Shaping a nanobody against phosphoribosylanthranilate isomerase

A lone phenylalanine is the only aromatic residue at this site on phosphoribosylanthranilate isomerase, a patch made mostly of loops in which aspartates mingle with small hydrophobic side chains. Every structure and binding outcome here is a computational estimate, and none has been measured.

Target sequence: MNIDVFGVDRPVVGMVHLAPLPGSPRFAGNRDLIHNRAVHDAEALEAGGVDGVVVENFGDAPFYPDDVPKHVVAEMTTAVSAVADAVDLPVGVNVLRNDAEAALSVAAATGAAFVRVNVHTGARVTDQGVVEGRAQETMRLRERLDADVRVLADVDVKHSAPLGGEGFDPEVVAETVERGLADGVVVSGTGTGHAVDTDRLAAVARRSADLDVETPVFVGSGVTTETVADLLDVADGAIVGTALKRGGRTTYPVDEDRVADLVAAARRDD

Starting nanobody: DVQLQESGGGLVQAGGSLRLSCAASGSSGSFYAMGWWRQAPGKEREFVARIYKDGSTQLADSVKGRFTISIDSAENTLALQMNRLKPEDTAVYYCFAIRNRAYWGQGTQVTVSS

Folding the sequences together gives this model.
């Protein structure tokens, strides 16, 4: 498996969804609350037994389609640093909607191990309009920063559709990895918390297996305690958000007991 | 940065035993976990075993009951005791350690002859 930052087969990775950052419409006026919530969530994920975490600016809707302002980069850096200090787990960064430069910059500055990029190559129609991949810039920035940071790229990111209206083509995996140089790929359903299409996941896994470079396939949405074991029979890892939150609500705090239940289901003894 | 150095690999007959060691240098403090992966010729890397900071362990099903993972009293030396070795255990064994990211050693060859 090419992405080896987690040190286990079939890692379970938990989402730290940041509260709204300063400058966002829903910012609650208190930076300490953002950090305290992020640290609490990361510690609950670690205590529940996940193999890594991703810090994401989920609370900043409506999202910038391209570059975030410099103040968002600064706020993300402090939040990710606080999480990295609080847990020993591998930490990843996602800067919504698609600011891979910011994500890499934050990751390099904080010692994070990986980033998630919603559109690495090509273009998609999203709730932010047309979003284009910038792999040529992302991968050159990684070299310029001498960053030991892995890139996980969505191949069918939630809240989006392919430009041109064609159905899903698993050849996007080869484009993302062979031409875009991503270290792994993520397959999601249509929206936050929505189940992944299992035929699509299987097609991505088959196409990945044909590549010359080991390319892990992660499932990136709709993972629950009831589905995680079956999904991990096909995928090489899972990124889990909503199911780990209190009440199954994405904006609620992480619930350690829900984390432990999902991790136990993922780690069936056979 | 953290550097990991494996030792203890070699050639052994089926049914025999080997003990691998992994020394960590370049950083103080404990790791969240340390462990071993292996890669056989023409195959993908596979997880073997890991030990967490709290002393709990996880082993792959293929090695349960045969392999034991431990940390020496020096706290910076990981060990893998491999008993009842099979030809299928032939691989390059890689040490890893986790603290906010995984660190990897260069690997040590284990060859089990029939």
């Amino acid at each position: 498996m090419n992405i080896d930052v987690f040190g286990v087969d079939r890692p379970v990775v938990g989402m730290v969804h940041l509260a709204p950052l300063p400058g966002s419409p829903r910012f609650a006026g208190n930076r300490d609350l953002i950090h305290n919530r992020a640290v609490h969530d990361a510690e609950a994920l670690e205590a529940g037994g996940v193999d890594g975490v991703v810090v994401e600016n989920f609370g900043d809707a409506p999202f910038y389609p391209d570059d975030v302002p410099k103040h968002v980069v600064a706020e993300m850096t402090t939040a990710v640093s606080a999480v990295a200090d609080a847990v020993d787990l591998p930490v990843g960064v996602n800067v919504l909607r698609n600011d891979a430069e910011a994500a890499l910059s934050v990751a390099a500055a904080t010692g994070a191990a990986f980033v998630r990029v919603n559109v690495h190559t090509g273009a998609r129609v999203t709730d932010q309009g047309v979003v284009e991949g910038r792999a040529q810039e992302t991968m050159r920035l990684r070299e310029r920063l001498d960053a030991d940071v892995r890139v996980l790229a969505d191949v069918d990111v939630k809240h989006s559709a392919p430009l041109g209206g064609e159905g899903f083509d698993p050849e996007v995996v080869a484009e993302t990895v062979e031409r875009g140089l991503a270290d792994g790929v993520v397959v999601s359903g249509t929206g936050t918390g929505h189940a992944v299409d299992t035929d699509r996941l299987a097609a991505v896994a088959r196409r990945s297996a044909d590549l010359d470079v080991e390319t892990p396939v992660f499932v990136g949405s709709g993972v629950t305690t009831e589905t995680v074991a079956d999904l991990l029979d096909v995928a090489d890892g899972a990124i889990v958000g909503t199911a780990l939150k209190r009440g199954g609500r994405t904006t609620y705090p992480v619930d350690e007991d829900r984390v432990a239940d999902l991790v136990a289901a993922a780690r069936r003894d056979d | 940065d953290v550097q990991l150095q494996e030792s203890g690999g070699g050639l052994v007959q089926a049914g025999g035993s080997l003990r691998l060691s992994c020394a960590a240098s370049g950083s103080s403090g404990s790791f969240y976990a340390m462990g071993w992966w292996r890669q056989a010729p023409g195959k993908e890397r596979e997880f073997v075993a890991r030990i967490y900071k709290d002393g709990s362990t996880q082993l792959a099903d293929s090695v349960k009951g045969r392999f034991t993972i431990s940390i020496d009293s020096a706290e910076n030396t990981l060990a893998l005791q491999m008993n009842r070795l099979k030809p299928e255990d032939t691989a390059v064994y890689y040490c890893f350690a986790i603290r906010n990211r995984a660190y990897w050693g260069q690997g040590t060859q284990v060859t089990v002859s029939s």

Residues are numbered sequentially along each chain, without an antibody numbering scheme. Each variant is built on the current lead, the best design so far, and compared with it.

The starting binder has no reliable placement on the target, so its contacts are unknown. Is phenylalanine in place of Ala102, in CDR3, likely to make it stickier?

Prediction: No, likely less sticky. The variant's position is equally uncertain, leaving no contacts to explain the decline. Alanine stays.

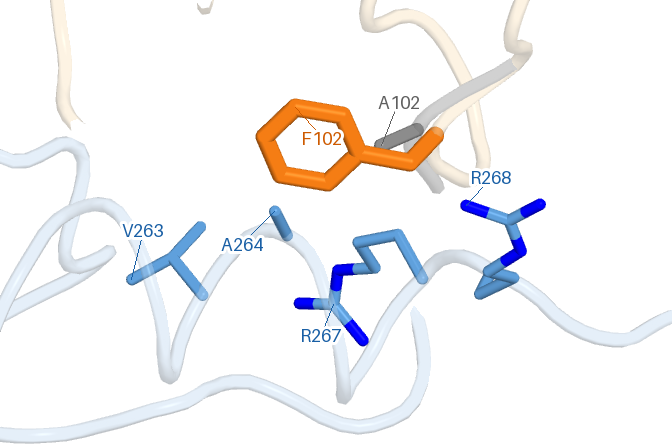
Phenylalanine (new, orange) in place of Ala102 (old, gray), with the old binder overlaid on the new pose and target residues, including Ala264 and Arg267, in blue. Dashes in these pictures mark polar contacts in a single prediction; the text follows the consensus of the predictions, so the two can differ.

Arg99, also in CDR3, likewise has no known partners. What happens to predicted affinity with glutamate in its place?

Prediction: Affinity falls. The binder remains unplaced, though a negative charge may be unwelcome among the target's many aspartates. Arginine stays.

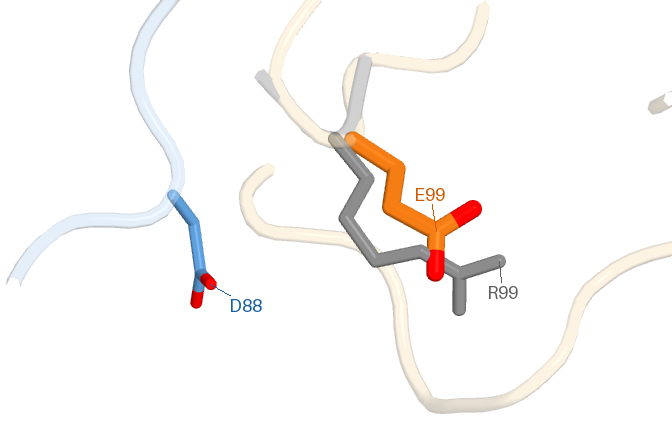
Glutamate in place of Arg99, with target Asp88.

Now take phenylalanine in place of Gly29 in CDR1, together with lysine in place of Arg99, both without established contacts. Is the modelled binder stronger or weaker?

Prediction: Stronger, and both changes enter the current lead. A credible pose emerges, yet Phe29 has no consistent target partner and Lys99 only grazes target Asp88. These contacts explain little, and neither change can claim the credit alone.

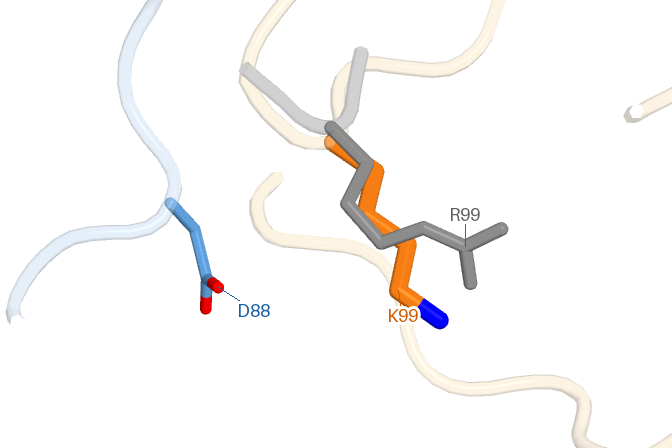
Lysine in place of Arg99, with target Asp88.

The binder's Asn100, in CDR3, hydrogen-bonds to the target backbone at Ala84, Val87 and Leu89, and lies against Asp88, pairing with it backbone to backbone. Binder Ala102 rests on target Val5. With glycine in place of Asn100 and arginine in place of Ala102, is affinity expected to be gained or lost?

Prediction: Much is lost, along with any dependable pose. Glycine has no side chain for those hydrogen bonds, and arginine may crowd Val5; either could be responsible. Neither is kept.

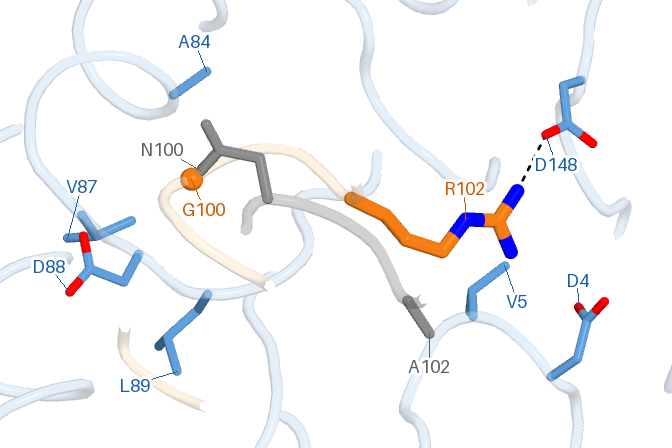
Glycine in place of Asn100 and arginine in place of Ala102, with target Val5, Ala84, Val87, Asp88 and Leu89.

Phe96, in CDR3, lies against target Gly7. Is the binder likely to be stickier with isoleucine in place of Phe96 and aspartate in place of the backbone-bonding Asn100?

Prediction: No, likely far less sticky, with no trustworthy placement. Aspartate lacks asparagine's hydrogen-bond donor and brings negative charge toward target Asp88, while isoleucine gives up a flat ring. Either may hurt, and both are dropped.

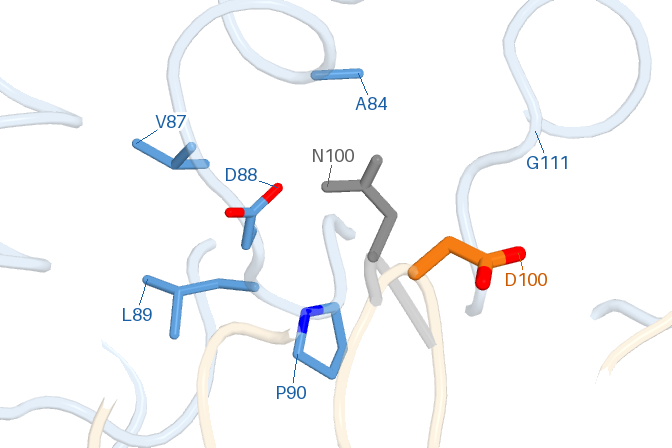
Aspartate in place of Asn100, with target Ala84, Val87, Asp88 and Leu89.

The binder's Tyr32, in CDR1, leans on target Asp88 and Leu89. How does predicted affinity respond to aspartate in its place?

Prediction: It falls steeply, and the pose becomes uncertain. Trading a ring for a short acid probably sacrifices packing on Leu89 and invites repulsion from Asp88. Tyrosine stays.

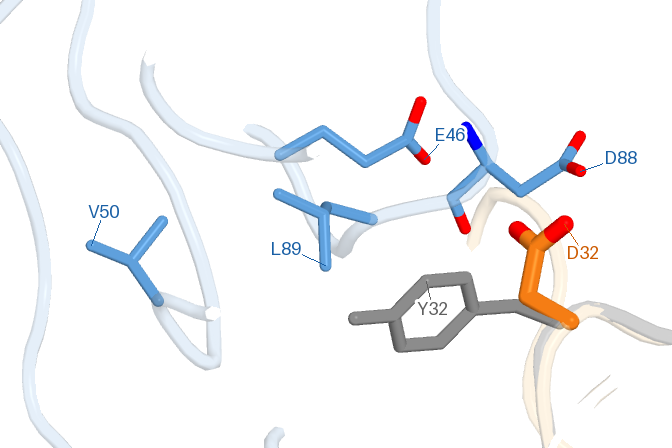
Aspartate in place of Tyr32, overlaid on the earlier pose, with target Val50, Asp88 and Leu89.

Binder Arg50, in CDR2, touches target Val8 and forms a salt bridge with Asp51, but sits near the target's positive Arg267. Do threonine in place of Arg50 and phenylalanine in place of Tyr32, the ring on Asp88 and Leu89, give a stronger or weaker modelled binder?

Prediction: A much stronger one, and both changes are carried forward. Phe32 packs against target Asp51 and Leu89, while Thr50 just brushes Val8. Binder Tyr52 now reaches Val8 and Arg267 and hydrogen-bonds to Asp51, although binder Trp37 leaves Gly7 and Val8. Removing arginine may relieve repulsion and make room for Tyr52, but the changes' effects cannot be separated.

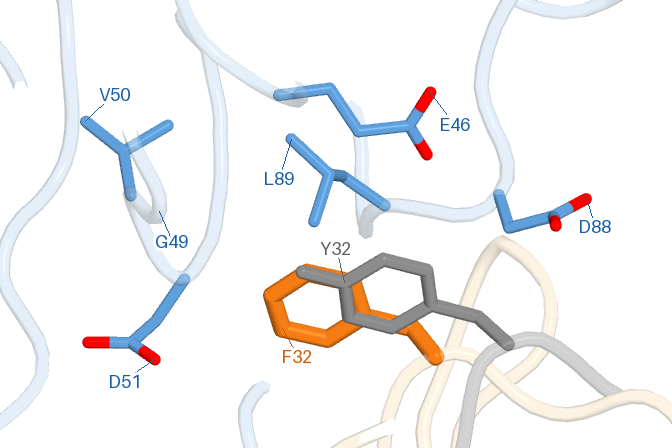
Phenylalanine in place of Tyr32, with target Asp51, Asp88 and Leu89.

In CDR3, Lys99 only skims target Asp88, whereas Arg101 packs against target Ala113 and Asp148, holding the latter by a salt bridge and a hydrogen bond to its backbone. Do asparagine in place of Lys99 and lysine in place of Arg101 gain or lose predicted affinity?

Prediction: They lose a great deal, and the binder cannot be placed reliably. Lysine may be unable to reproduce arginine's broad, hydrogen-bonding tip, though the lost charge at 99 could also matter. Both are discarded.

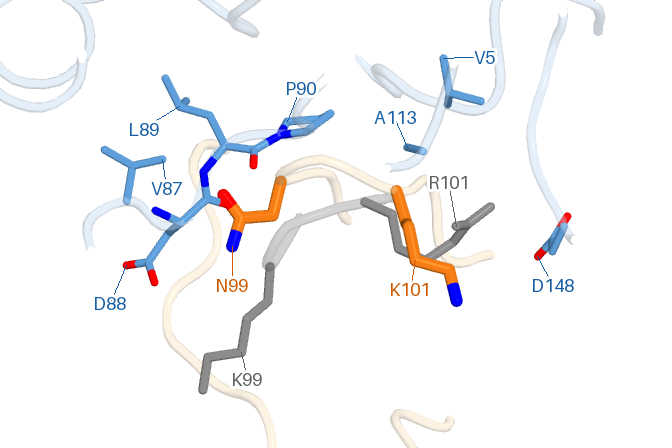
Lysine in place of Arg101 and asparagine in place of Lys99, overlaid on the earlier pose, with target Asp88, Ala113 and Asp148.

The binder's Phe32 rests against target Asp51 and Leu89. Is histidine in its place likely to make the binder stickier?

Prediction: Yes, likely stickier, and His32 joins the current lead. It keeps that packing and hydrogen-bonds to target Asp51 and the Val50 backbone, suggesting that a polar ring suits this partly polar spot. Binder Lys99 settles against Asp88 and pairs backbones with Leu89, and the backbone of binder Arg45 bonds to Glu214. Meanwhile the binder loses Tyr52's bond to Asp51, Lys53's salt bridge with Asp88 and Asn100's bond to Val87.

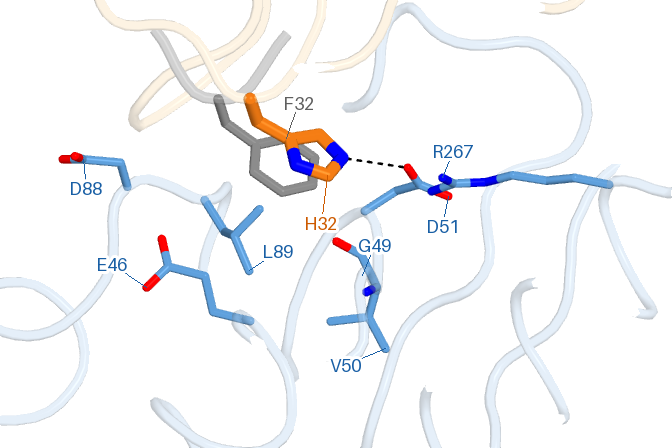
Histidine in place of Phe32, with target Val50, Asp51 and Leu89.

Gln58, in CDR2, lies against target Arg267 and hydrogen-bonds to its backbone. What happens to computed affinity with lysine in its place?

Prediction: It holds about steady. Lys58 exchanges those contacts for a salt bridge with target Asp9, but approaches the target's positive Arg10. Gains and costs plausibly cancel, and glutamine stays.

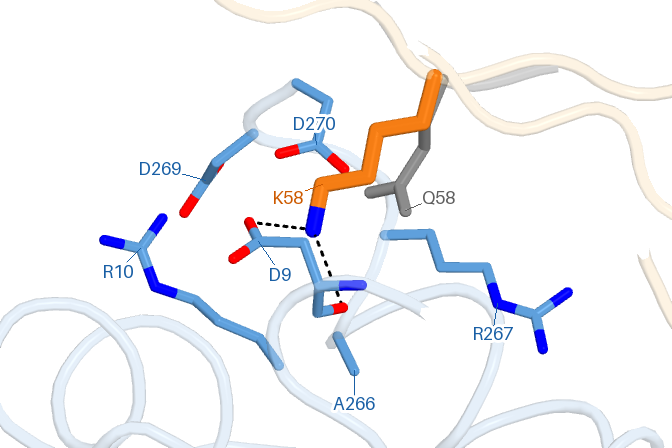
Lysine in place of Gln58, with target Asp9, Arg10 and Arg267.

Binder Ile98, in CDR3, packs against target Phe6, Gly7 and Pro90. With valine in place of Ile98 and glutamate in place of Gln58, the partner of target Arg267, is the modelled binder stronger or weaker?

Prediction: Neither; it binds about equally. Glu58 still touches Arg267 but loses the backbone hydrogen bond, and Val98 retains only Pro90. Binder Trp104 gains packing on target Asp4, while binder Arg45 and Tyr52 lose their bonds to Glu214 and Arg267, respectively. The changes could be neutral or offsetting, and the pair is not adopted.

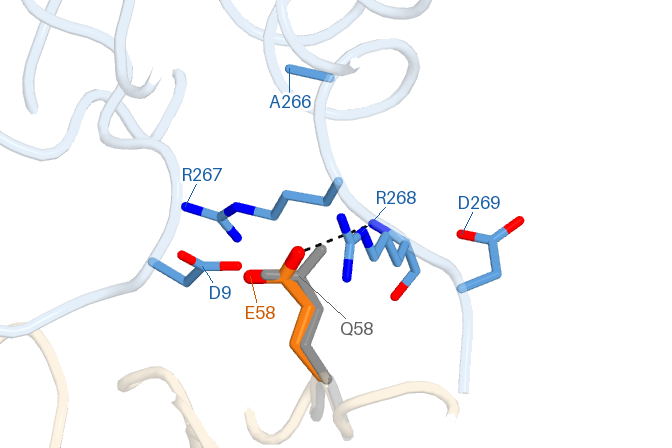
Glutamate in place of Gln58, with target Asp9, Arg267 and Asp269.

Binder His32 bonds to target Asp51 and the Val50 backbone while packing on Asp51 and Leu89. Does arginine in its place gain or lose predicted affinity?

Prediction: It loses affinity. Arg32 bonds to the target backbone at Gly49 and Val50 and still touches Leu89, but gives up Asp51 and brings positive charge near Arg267, which together probably explain the decline. The binder also loses Tyr52's bond to Arg267, Ile98's packing on Phe6 and Lys99's on Asp88. Histidine stays.

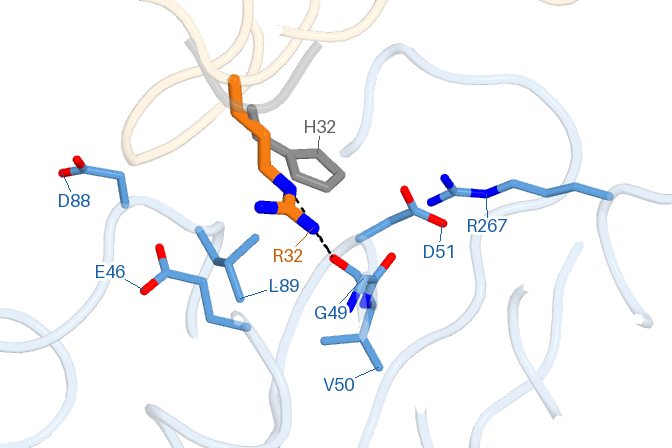
Arginine in place of His32, with target Gly49, Val50, Asp51, Leu89 and Arg267.

Binder Lys99 rests on target Asp88 and pairs backbones with Leu89, while binder Ala102 pairs backbones with Val5. Is tyrosine in place of both Lys99 and Ala102 likely to make the binder stickier?

Prediction: No, likely much less sticky, and no convincing pose remains. Bulky rings may disturb the close approach that backbone pairing requires, though the blame cannot be assigned to either. Neither is kept.

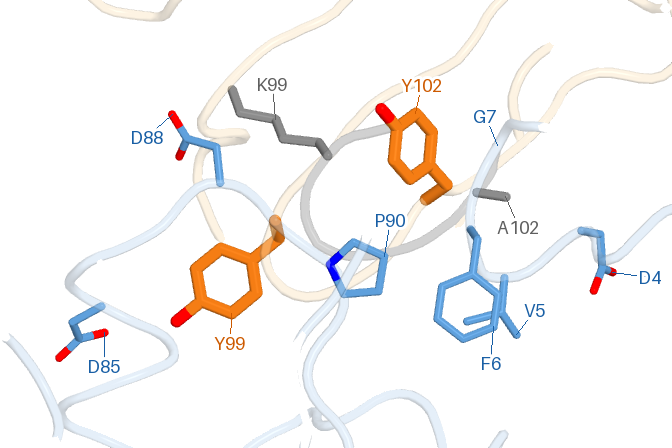
Tyrosine in place of both Ala102 and Lys99, with target Val5, Asp88 and Pro90.

Return to binder Ile98, against target Phe6, Gly7 and Pro90. What happens to predicted affinity with valine in its place and nothing else changed?

Prediction: Affinity rises, and Val98 enters the current lead. It touches only Pro90; binder Trp104 gains packing on target Asp4, and binder Arg101 loses a bond to the Gly111 backbone. The smaller side chain may let the loop seat better, though the contacts do not settle this. The result also suggests that Glu58 cancelled this benefit earlier.

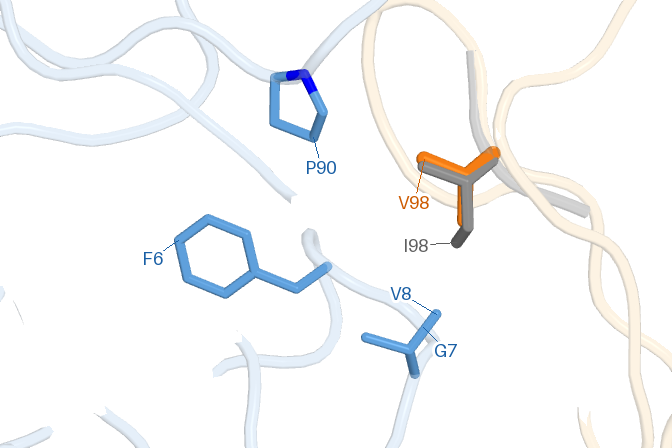
Valine in place of Ile98, with target Phe6, Gly7 and Pro90.

This variant is the best overall, carrying Phe29, His32, Thr50, Val98 and Lys99. It has a confidently modelled interface and is predicted to bind far better than the starting nanobody.

Final sequence: DVQLQESGGGLVQAGGSLRLSCAASGSSFSFHAMGWWRQAPGKEREFVATIYKDGSTQLADSVKGRFTISIDSAENTLALQMNRLKPEDTAVYYCFAVKNRAYWGQGTQVTVSS

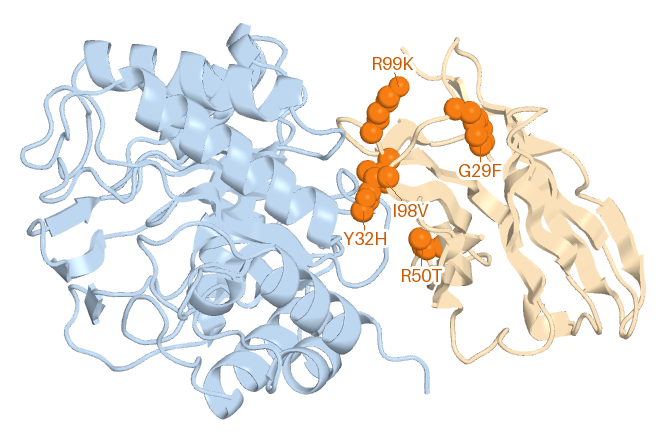
The final complex, with the target pale blue, the binder pale orange and side chains that differ from the start as orange spheres.

What does this target want? The predictions favor a CDR3 that pairs backbones with target Leu89 and Val5 through Lys99 and Ala102, with a compact valine at 98 against Pro90, phenylalanine at 96 over Gly7 and Val8, and arginine at 101 for Asp148. They favor histidine at binder position 32, bonding to target Val50 and Asp51, and a small residue at 50, although threonine is never tested alone. Binder Tyr52 and Gln58 hold target Arg267, with 58 tolerating lysine. The framework contributes too: Trp37 bonds to the backbone of target Gly7, Trp104 to that of Asp4, and Lys64 forms a salt bridge with Asp269.

The predictions discourage acids at binder positions 32 and 99, arginine at 32 and bulky side chains at 102. On the weaker evidence of paired changes, they also favor leaving Phe96, Asn100 and Arg101 alone.